# Fitting a nanobody to a helical face of aromatic and polar residues

The site on Required for excision 1-B domain-containing protein posed a mixed chemical problem. Its helices presented aromatic rings and aliphatic side chains beside an arginine, histidines and several glutamines. A binder had to cover the greasy surface without leaving buried polar groups short of partners.

Target sequence: MTGEAVRELLQRLRALQSERVETYRLFEEGHRAYLSSAPRYDFPRYRQLVHEVTVAFSGISREVLDIAGRLRDELGRPDLAQHLARLQEREQEKLQLTAQLQLARQQAQEQPEVDTHQQEVQELKHK

Starting nanobody (VHH): EVQLVESGGGLVQAGGSLRLSCVASGIKFLPLEMAWYRQPPGNERDWVATIVLGGTDYADSVKGRFTVSRDNAKNTLYLQMNSLEPEDTATYYCWDEKRKIWGQGTLVTVSS

Here is the predicted structure of the unmutated complex.
């Protein structure tokens, strides 16, 4: 019975992570559209996308933290709860790295003769 | 408590460059939406630039001369100011849109 409860929570976690992947795909698609709107970048549309993406990520994070709490407090699995805490930290870092990559790509597009912008894009893609 | 601290201001001749920094403390990551404003002597605070994650927007008066960027490892927002003009003289503030907080400001003086 305890093992079944843990399995159900981990299955929910997998579904949440799939929602993150889909959200990132939509985010990257929207940023590509933003870059394609040059030289009159459609900043208001991109700003709205960021808001929607942030709301979605916040909702996902709240559910992951709830799962971690139940694993720790109800099911005696603080080891799994700790792993989820590390996952959340890495997801926050990923969002920040995504922002850096998006800015570097805009700079490379605006200043194609500056090699350091393209070098920065390649370095950020491998993180 | 979240605080924003600007630095990098100073006296520079027209045509020169400065890079302003805004360090965010009391939070693990830079806010997703931040902006730079400036207040010329005796005037109201004017919008300069906004950065929202991977997108940027600029006031017409600075477009092409100023660049906003972020360094998440240092929890720092930057404003690179090139081709400075006397009209750019102002106290520059960074702004956290979500929390509605200002930094203390850093003075930039551009002499002719």
């Amino acid at each position: 019975m305890t093992g079944e409860a843990v399995r159900e929570l981990l299955q929910r976690l997998r579904a949440l992570q799939s929602e993150r992947v889909e959200t990132y795909r939509l985010f990257e698609e929207g940023h590509r559209a933003y870059l394609s709107s040059a030289p009159r970048y459609d900043f208001p549309r991109y700003r709205q996308l960021v808001h929607e993406v942030t709301v979605a990520f916040s909702g996902i994070s709240r559910e992951v933290l709830d799962i971690a709490g139940r694993l720790r407090d109800e099911l005696g699995r603080p080891d799994l709860a700790q792993h989820l805490a590390r996952l959340q930290e890495r997801e926050q870092e990923k969002l920040q790295l995504t922002a850096q990559l998006q800015l570097a790509r805009q700079q490379a597009q605006e200043q194609p003769e500056v090699d350091t912008h393209q070098q920065e894009v390649q370095e950020l893609k491998h993180k | 408590e979240v605080q924003l601290v600007e630095s990098g201001g100073g006296l520079v001749q027209a045509g020169g460059s400065l890079r302003l920094s805004c360090v965010a403390s009391g939070i693990k990551f830079l806010p997703l939406e931040m902006a730079w404003y400036r207040q010329p002597p005796g005037n109201e605070r004017d919008w300069v630039a906004t950065i929202v994650l991977g997108g940027t927007d600029y006031a017409d008066s600075v477009k092409g001369r100023f660049t906003v960027s972020r360094d998440n490892a240092k929890n720092t927002l930057y404003l690179q100011m090139n081709s400075l003009e006397p009209e750019d003289t102002a106290t520059y503030y960074c702004w956290d849109e979500k929390r509605k907080i200002w930094g203390q400001g850093t003075l930039v003086t551009v002499s002719s």

All structures and effects on binding described here were computed predictions, plausible estimates rather than measurements. Numbering runs sequentially along each chain and follows no antibody scheme. Each design was made by mutating the best nanobody so far, called the baseline, and was compared with it.

## The CDR1 salt bridge and the CDR2 turn

Incorporating Glu33 to Pro in CDR1 was predicted to reduce affinity greatly. The glutamate had formed a salt bridge with the target's Arg47, and the mutant could not be placed reliably. Proline removes the charge and constrains the backbone, and either could have been responsible. Glu33 stayed.

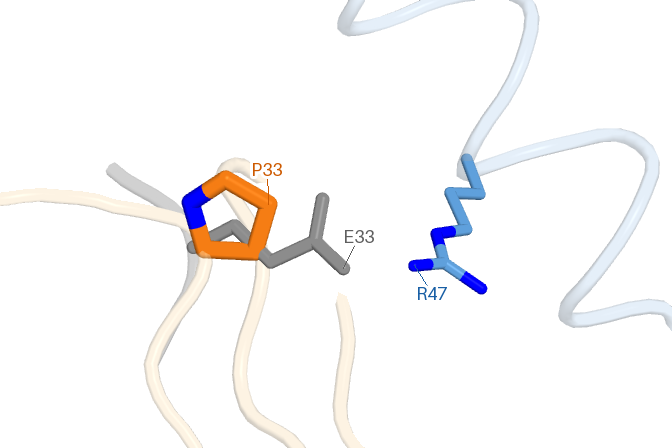
Glu33 to Pro is laid onto the earlier pose near target Arg47, with the old side chain gray, the new one orange and target residues blue. Each close-up shows one of several predicted models, with close polar atoms joined by dashes; the description keeps to bonds found in a majority of the models.

Following Val52 to Met and Gly54 to Phe in CDR2, the nanobody was expected to bind far more weakly. Val52 had rested against the target's Phe43, Arg47 and Val50, while the Gly54 backbone hydrogen-bonded to target His31 and Tyr46. No dependable complex emerged. The larger side chains may have crowded the loop, but their effects could not be separated, and both were dropped.

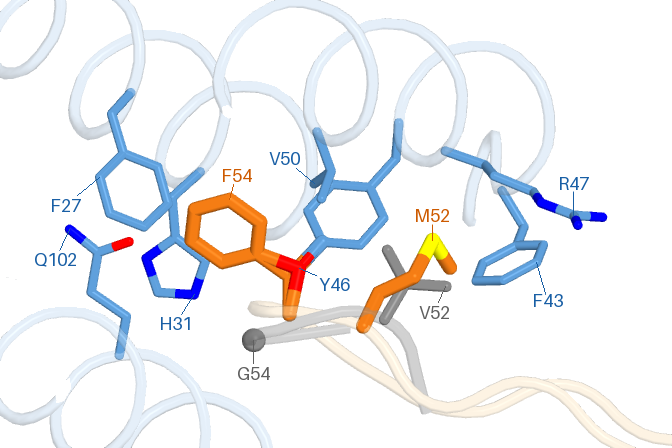
Val52 to Met and Gly54 to Phe are shown with target Phe27, His31, Phe43, Tyr46, Arg47 and Val50.

With Gly55 to Ala in CDR2 and Lys98 to Asp in CDR3, the modelled hold on the target tightened. Gly55 had only grazed the surface, whereas alanine nestled against the target's Tyr34, Phe43 and Tyr46. Asp98 reached target Thr54, where lysine had lacked a steady partner. Nearby packing rearranged, and the binder's Gly54 lost its hydrogen bond to target His31. A methyl group suits an aromatic hollow, but neither mutation was tested alone. Both entered the baseline.

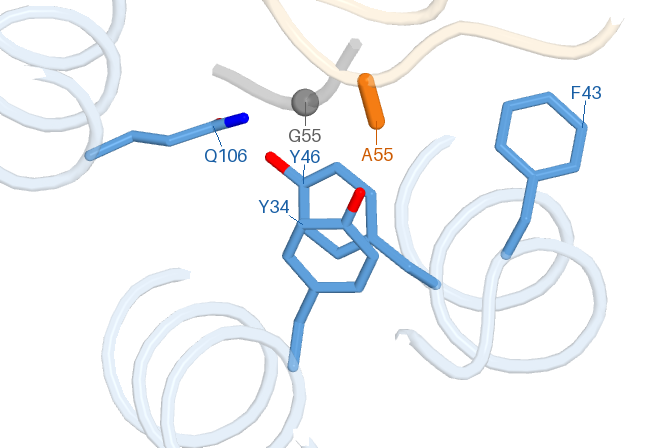
Gly55 to Ala is shown with target Tyr34, Phe43, Tyr46 and Gln106.

## The polar edge and the aromatic cluster

Evaluating Phe29 to Asn in CDR1 suggested poorer predicted binding. The ring had lain across the target's Gln92, Glu93 and Gln96, and asparagine touched only Gln96. The reduced coverage may have mattered in this baseline, which kept Phe29.

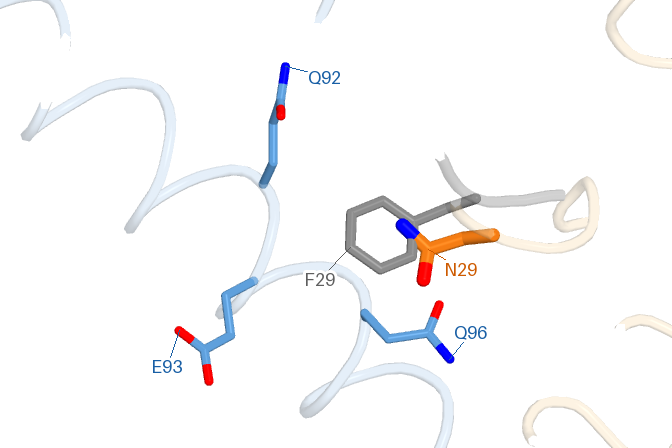
Phe29 to Asn is shown with target Gln92, Glu93 and Gln96.

Incorporating Gly54 to Asp reduced the computed affinity. In this baseline, glycine merely brushed the target's Leu103 and Gln106, while aspartate pressed against Leu103. A carboxylate is a poor partner for leucine, and the turn may also have needed glycine's backbone freedom. The mutation was discarded.

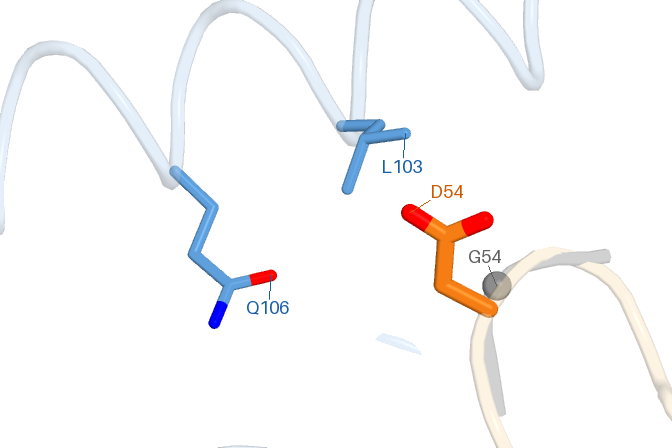
Gly54 to Asp is shown with target Leu103 and Gln106.

Following Ala55 to Ile, predicted binding was much weaker. Alanine's fit against the target's Tyr34, Phe43 and Tyr46 gave way to an uncertain placement of the nanobody. The branched side chain was probably too bulky for the space between the rings, and Ala55 remained.

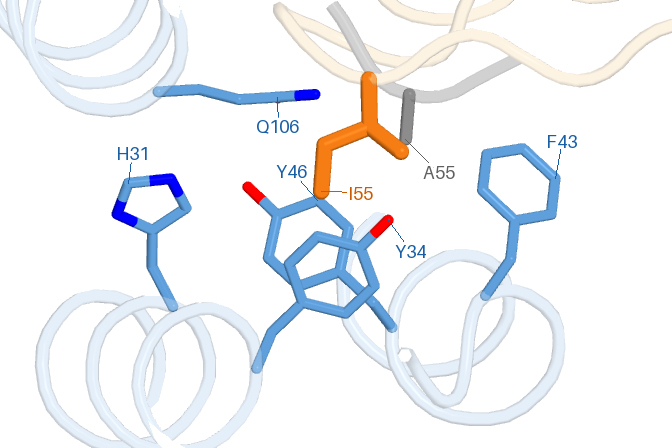
Ala55 to Ile is shown with target His31, Tyr34, Phe43, Tyr46 and Gln106.

With Phe29 to Tyr, the predicted hold was essentially unchanged. Tyrosine kept the contacts with target Gln92 and Gln96 but not Glu93. Its added hydroxyl apparently offered no net advantage on this polar edge, so the baseline stood.

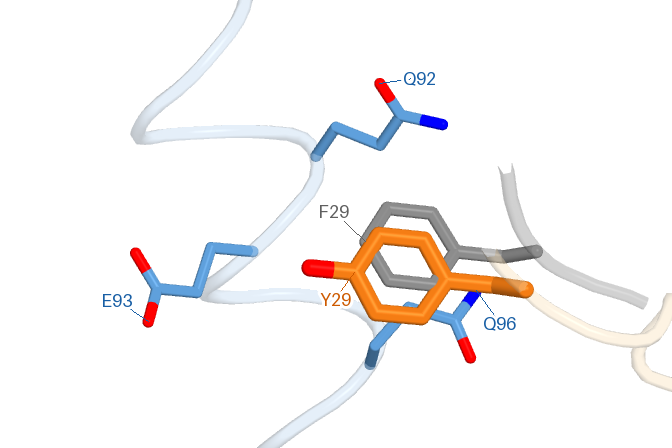
Phe29 to Tyr is shown with target Gln92, Glu93 and Gln96.

Modelling Ala55 to Leu suggested far poorer binding. Where alanine had met the three target rings, leucine yielded no trustworthy arrangement and was rejected. Leucine branches farther from the backbone than isoleucine, so size seemed a likelier obstacle than the position of the branch.

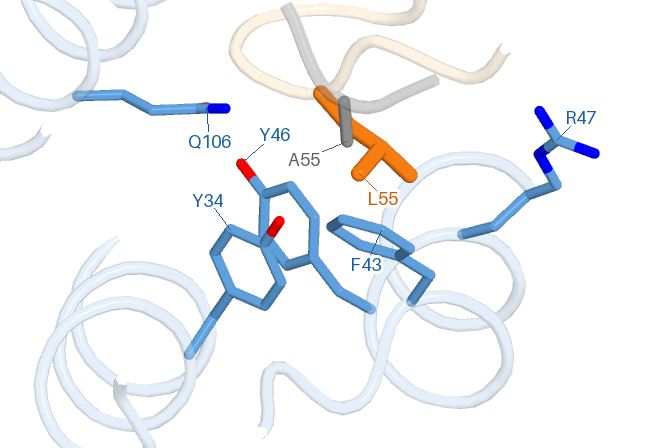
Ala55 to Leu is shown with target Tyr34, Phe43, Tyr46, Arg47 and Gln106.

## The surface around target Val50 and Thr54

Incorporating Leu32 to His in CDR1 was predicted to boost affinity. Leucine had touched the target's Val50, whereas histidine lay against target Thr54, whose hydroxyl plausibly suited a polar ring. The binder's Leu53 regained contact with Val50 and its Gly54 backbone bonded to target Tyr46, although its Val52 lost touch with that tyrosine. The benefit may therefore have involved both loops. His32 joined the baseline.

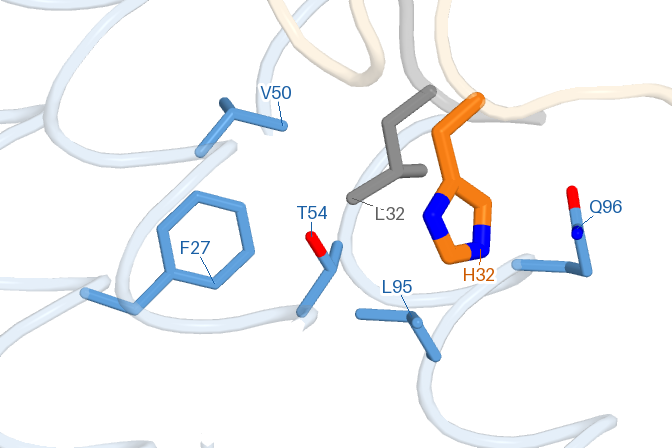
Leu32 to His is shown with target Phe27, Val50, Thr54, Leu95 and Gln96.

Following Leu53 to Tyr, the nanobody was expected to bind more weakly. Tyrosine kept leucine's contacts with target Phe27, Val50 and Ala99 and added Leu95. Neighbouring backbone groups gained hydrogen bonds, while the binder's Val52 lost contact with target Arg47. These changes did not clearly explain the result, though a polar hydroxyl may have been costly in such greasy surroundings. Leu53 was retained.

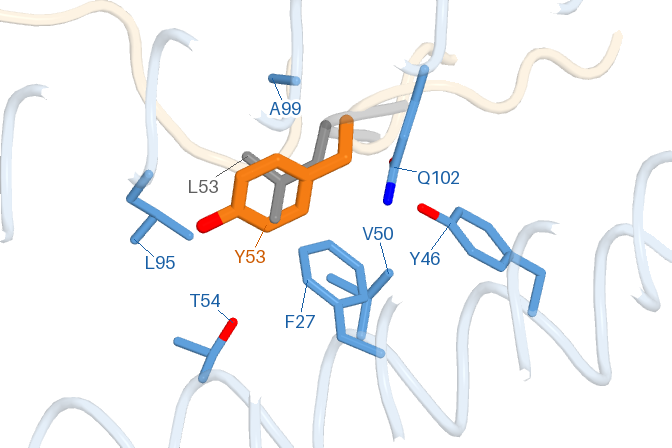
Leu53 to Tyr is shown with target Phe27, Tyr46, Val50, Leu95, Ala99 and Gln102.

## Between the aromatic rings and the glutamines

With Ala55 to Trp, the modelled hold loosened sharply. Tryptophan kept target Phe43 and Tyr46, left Tyr34, reached Phe27, Ala99, Gln102 and Leu103, and hydrogen-bonded to Gln106. However, the nanobody shifted: its Glu33 lost the salt bridge to target Arg47, and its Thr50 and Val52 came away from Phe43. The big ring seemed to gain its contacts at the expense of the surrounding interface, and it was not kept.

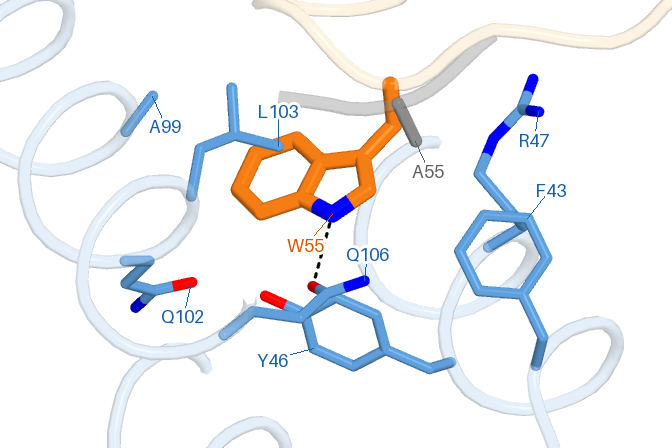
Ala55 to Trp is shown with the old binder laid onto the new pose, near target Phe43, Tyr46, Arg47, Ala99, Gln102, Leu103 and Gln106.

Evaluating Phe29 to Asn again, now alongside His32, suggested better predicted binding. Of the ring's partners, target Gln92, Glu93 and Gln96, asparagine kept only Gln92. Elsewhere, the binder's Val52 recovered target Tyr46, and its Glu97 in CDR3 formed a salt bridge with target Arg47. Those distant gains may have outweighed the local loss. Only Leu32 to His distinguished this baseline from the one in which the same mutation had hurt, a reminder that a mutation's effect can depend on its neighbours. Asn29 was carried forward.

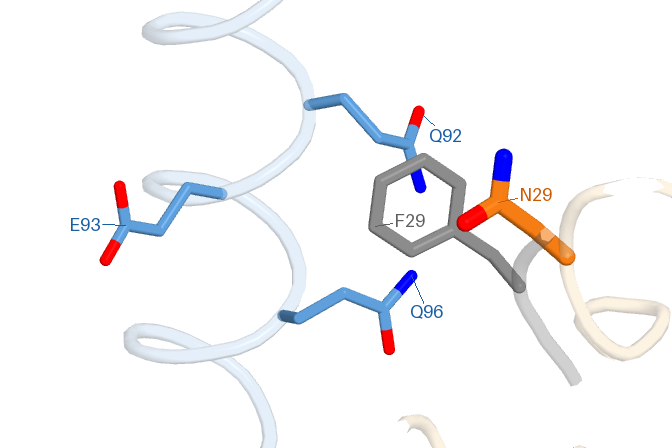
Phe29 to Asn is shown with target Gln92, Glu93 and Gln96.

## CDR2 against target Phe43 and Tyr46

Incorporating Val52 to Pro greatly reduced the expected affinity. Valine had touched the target's Phe43, Tyr46, Arg47 and Val50, and the proline design found no convincing position. The two residues are similar in size, so proline's shape and restricted backbone were the likelier problem. Valine stayed.

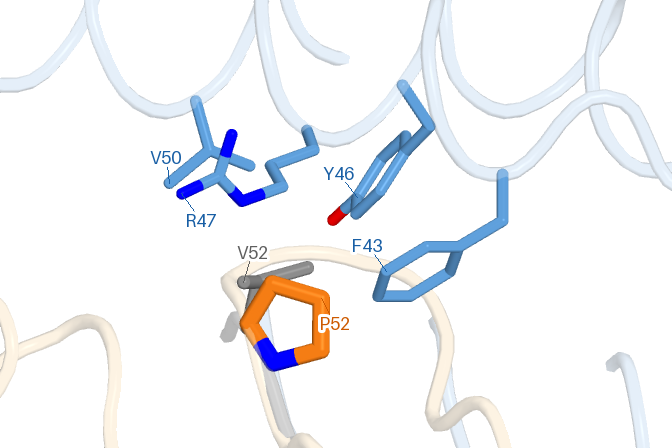
Val52 to Pro is laid onto the earlier pose beside target Phe43, Tyr46, Arg47 and Val50.

Following Ala55 to Tyr, computed binding was far weaker. Tyrosine retained alanine's three aromatic partners, touched target Leu103, and hydrogen-bonded to target His31, Gln106 and the Gln102 backbone. Meanwhile, the binder lost packing from its Glu33 to target Arg47 and from its Thr50 to target Phe43. Its Gly54 also gave up the bond to His31, which the baseline had by then recovered. Bulk again appeared to disturb the neighbours, and the design was set aside.

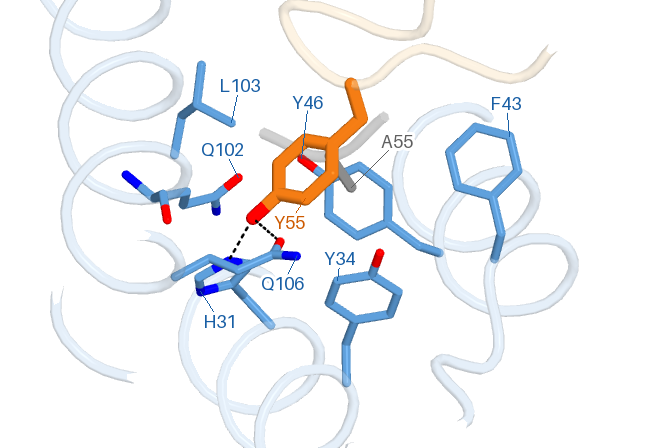
Ala55 to Tyr is shown with target His31, Tyr34, Phe43, Tyr46, Gln102, Leu103 and Gln106.

With Ala55 to Ser, the predicted hold loosened greatly. Serine touched the same three rings as alanine and added a hydrogen bond to target Tyr34, so the contacts alone did not account for the drop. Taking a hydroxyl out of water may have cost more than that bond repaid. Alanine was kept.

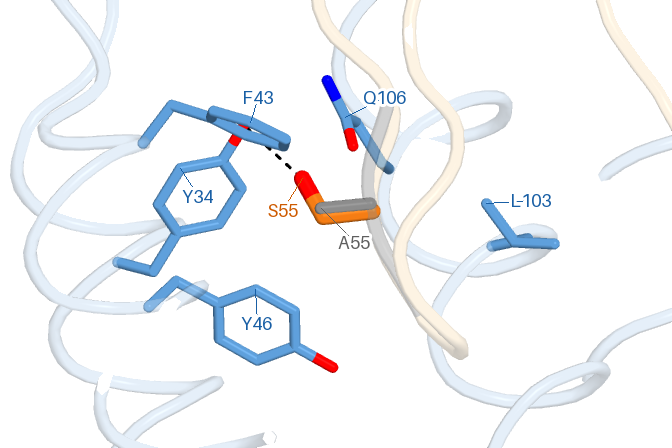
Ala55 to Ser is shown with target Tyr34, Phe43, Tyr46, Leu103 and Gln106.

Modelling Gly54 to Arg with Glu97 to Asp suggested much poorer binding. The nanobody adopted a different pose, giving up glycine's backbone bonds to target His31 and Tyr46. Arginine instead paired with target Glu19 and Glu63, close to the like charge of target Arg12. Asp97 had no stable partner, whereas glutamate had bridged to target Arg47. Either a crowded turn or a shortened acid could have contributed, and neither mutation was adopted.

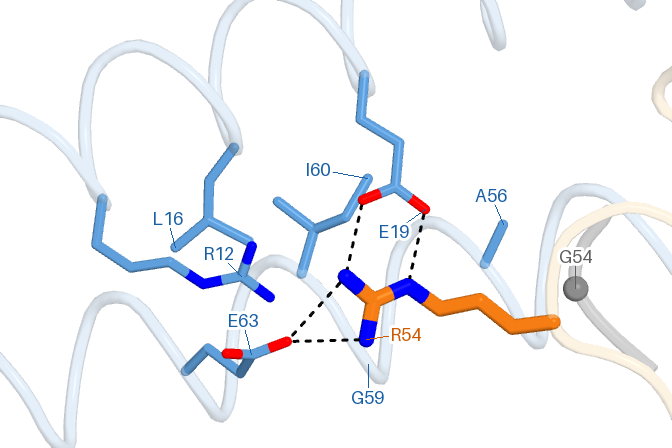
Gly54 to Arg is shown with the old binder laid onto the new pose, near target Arg12, Glu19, Ala56, Gly59, Ile60 and Glu63.

Incorporating Gly54 to Ser and Ala55 to Asn was predicted to cut affinity severely. The original pair had supplied backbone hydrogen bonds and packing against the target's aromatic cluster, but the new complex was too uncertain to interpret. Even modest polar side chains may have been too much for this turn, though the blame could not be divided. The baseline was unchanged.

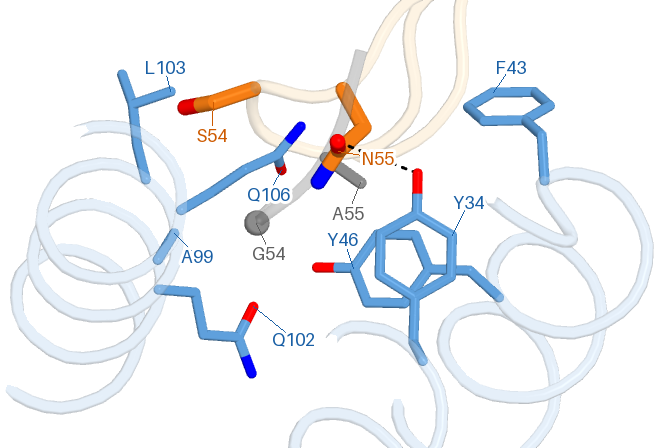
Gly54 to Ser and Ala55 to Asn are shown with target Tyr34, Phe43, Tyr46, Gln102, Leu103 and Gln106.

Following Gly54 to Arg and Ala55 to His, the nanobody was expected to bind far more weakly. No reliable pose replaced the turn's fit against target His31, Tyr34, Phe43 and Tyr46. Together, the large polar residues probably overfilled the space, and both were discarded.

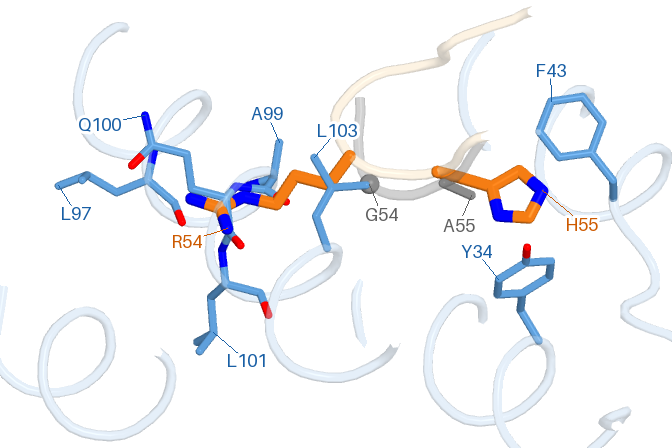
Gly54 to Arg and Ala55 to His are laid onto the earlier pose near target Tyr34, Phe43, Ala99, Gln100 and Leu103.

## The whole interface

The best design carried Phe29 to Asn, Leu32 to His, Gly55 to Ala and Lys98 to Asp. It was predicted to bind far better than the starting nanobody, with a confidently modelled interface.

Final sequence: EVQLVESGGGLVQAGGSLRLSCVASGIKNLPHEMAWYRQPPGNERDWVATIVLGATDYADSVKGRFTVSRDNAKNTLYLQMNSLEPEDTATYYCWDEDRKIWGQGTLVTVSS

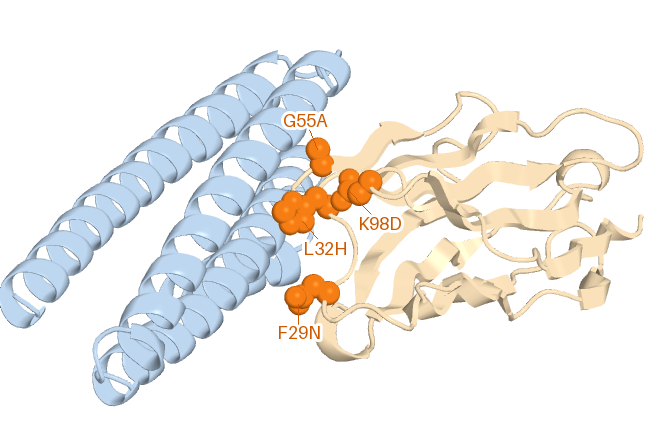
The final complex is shown with the target pale blue, the binder pale orange and the side chains that differ from the start as orange spheres.

The predictions favored a compact CDR2 at the centre of the interface. The binder's aliphatic Val52 and Leu53 covered the surface around target Val50, its Gly54 offered backbone hydrogen bonds to target His31 and Tyr46, and its small, nonpolar Ala55 fitted against target Tyr34, Phe43 and Tyr46. Binder Thr50 and Asp57 also leaned on Phe43.

Around this core, the favored partners were polar. Binder Glu33 and Glu97 both formed salt bridges with target Arg47, and Glu33 also bonded to target His51. Binder His32 hydrogen-bonded to target Thr54, and framework Asn72 to target Gln96. The binder's Asn29 helped only once His32 was present, and its Asp98 had no separately established benefit.

The predictions argued against proline at binder positions 33 and 52, tyrosine at 53, replacing the glycine at 54, and anything larger or more polar than alanine at 55. They favored side chains that left the surrounding fit intact over those that simply touched more of the target.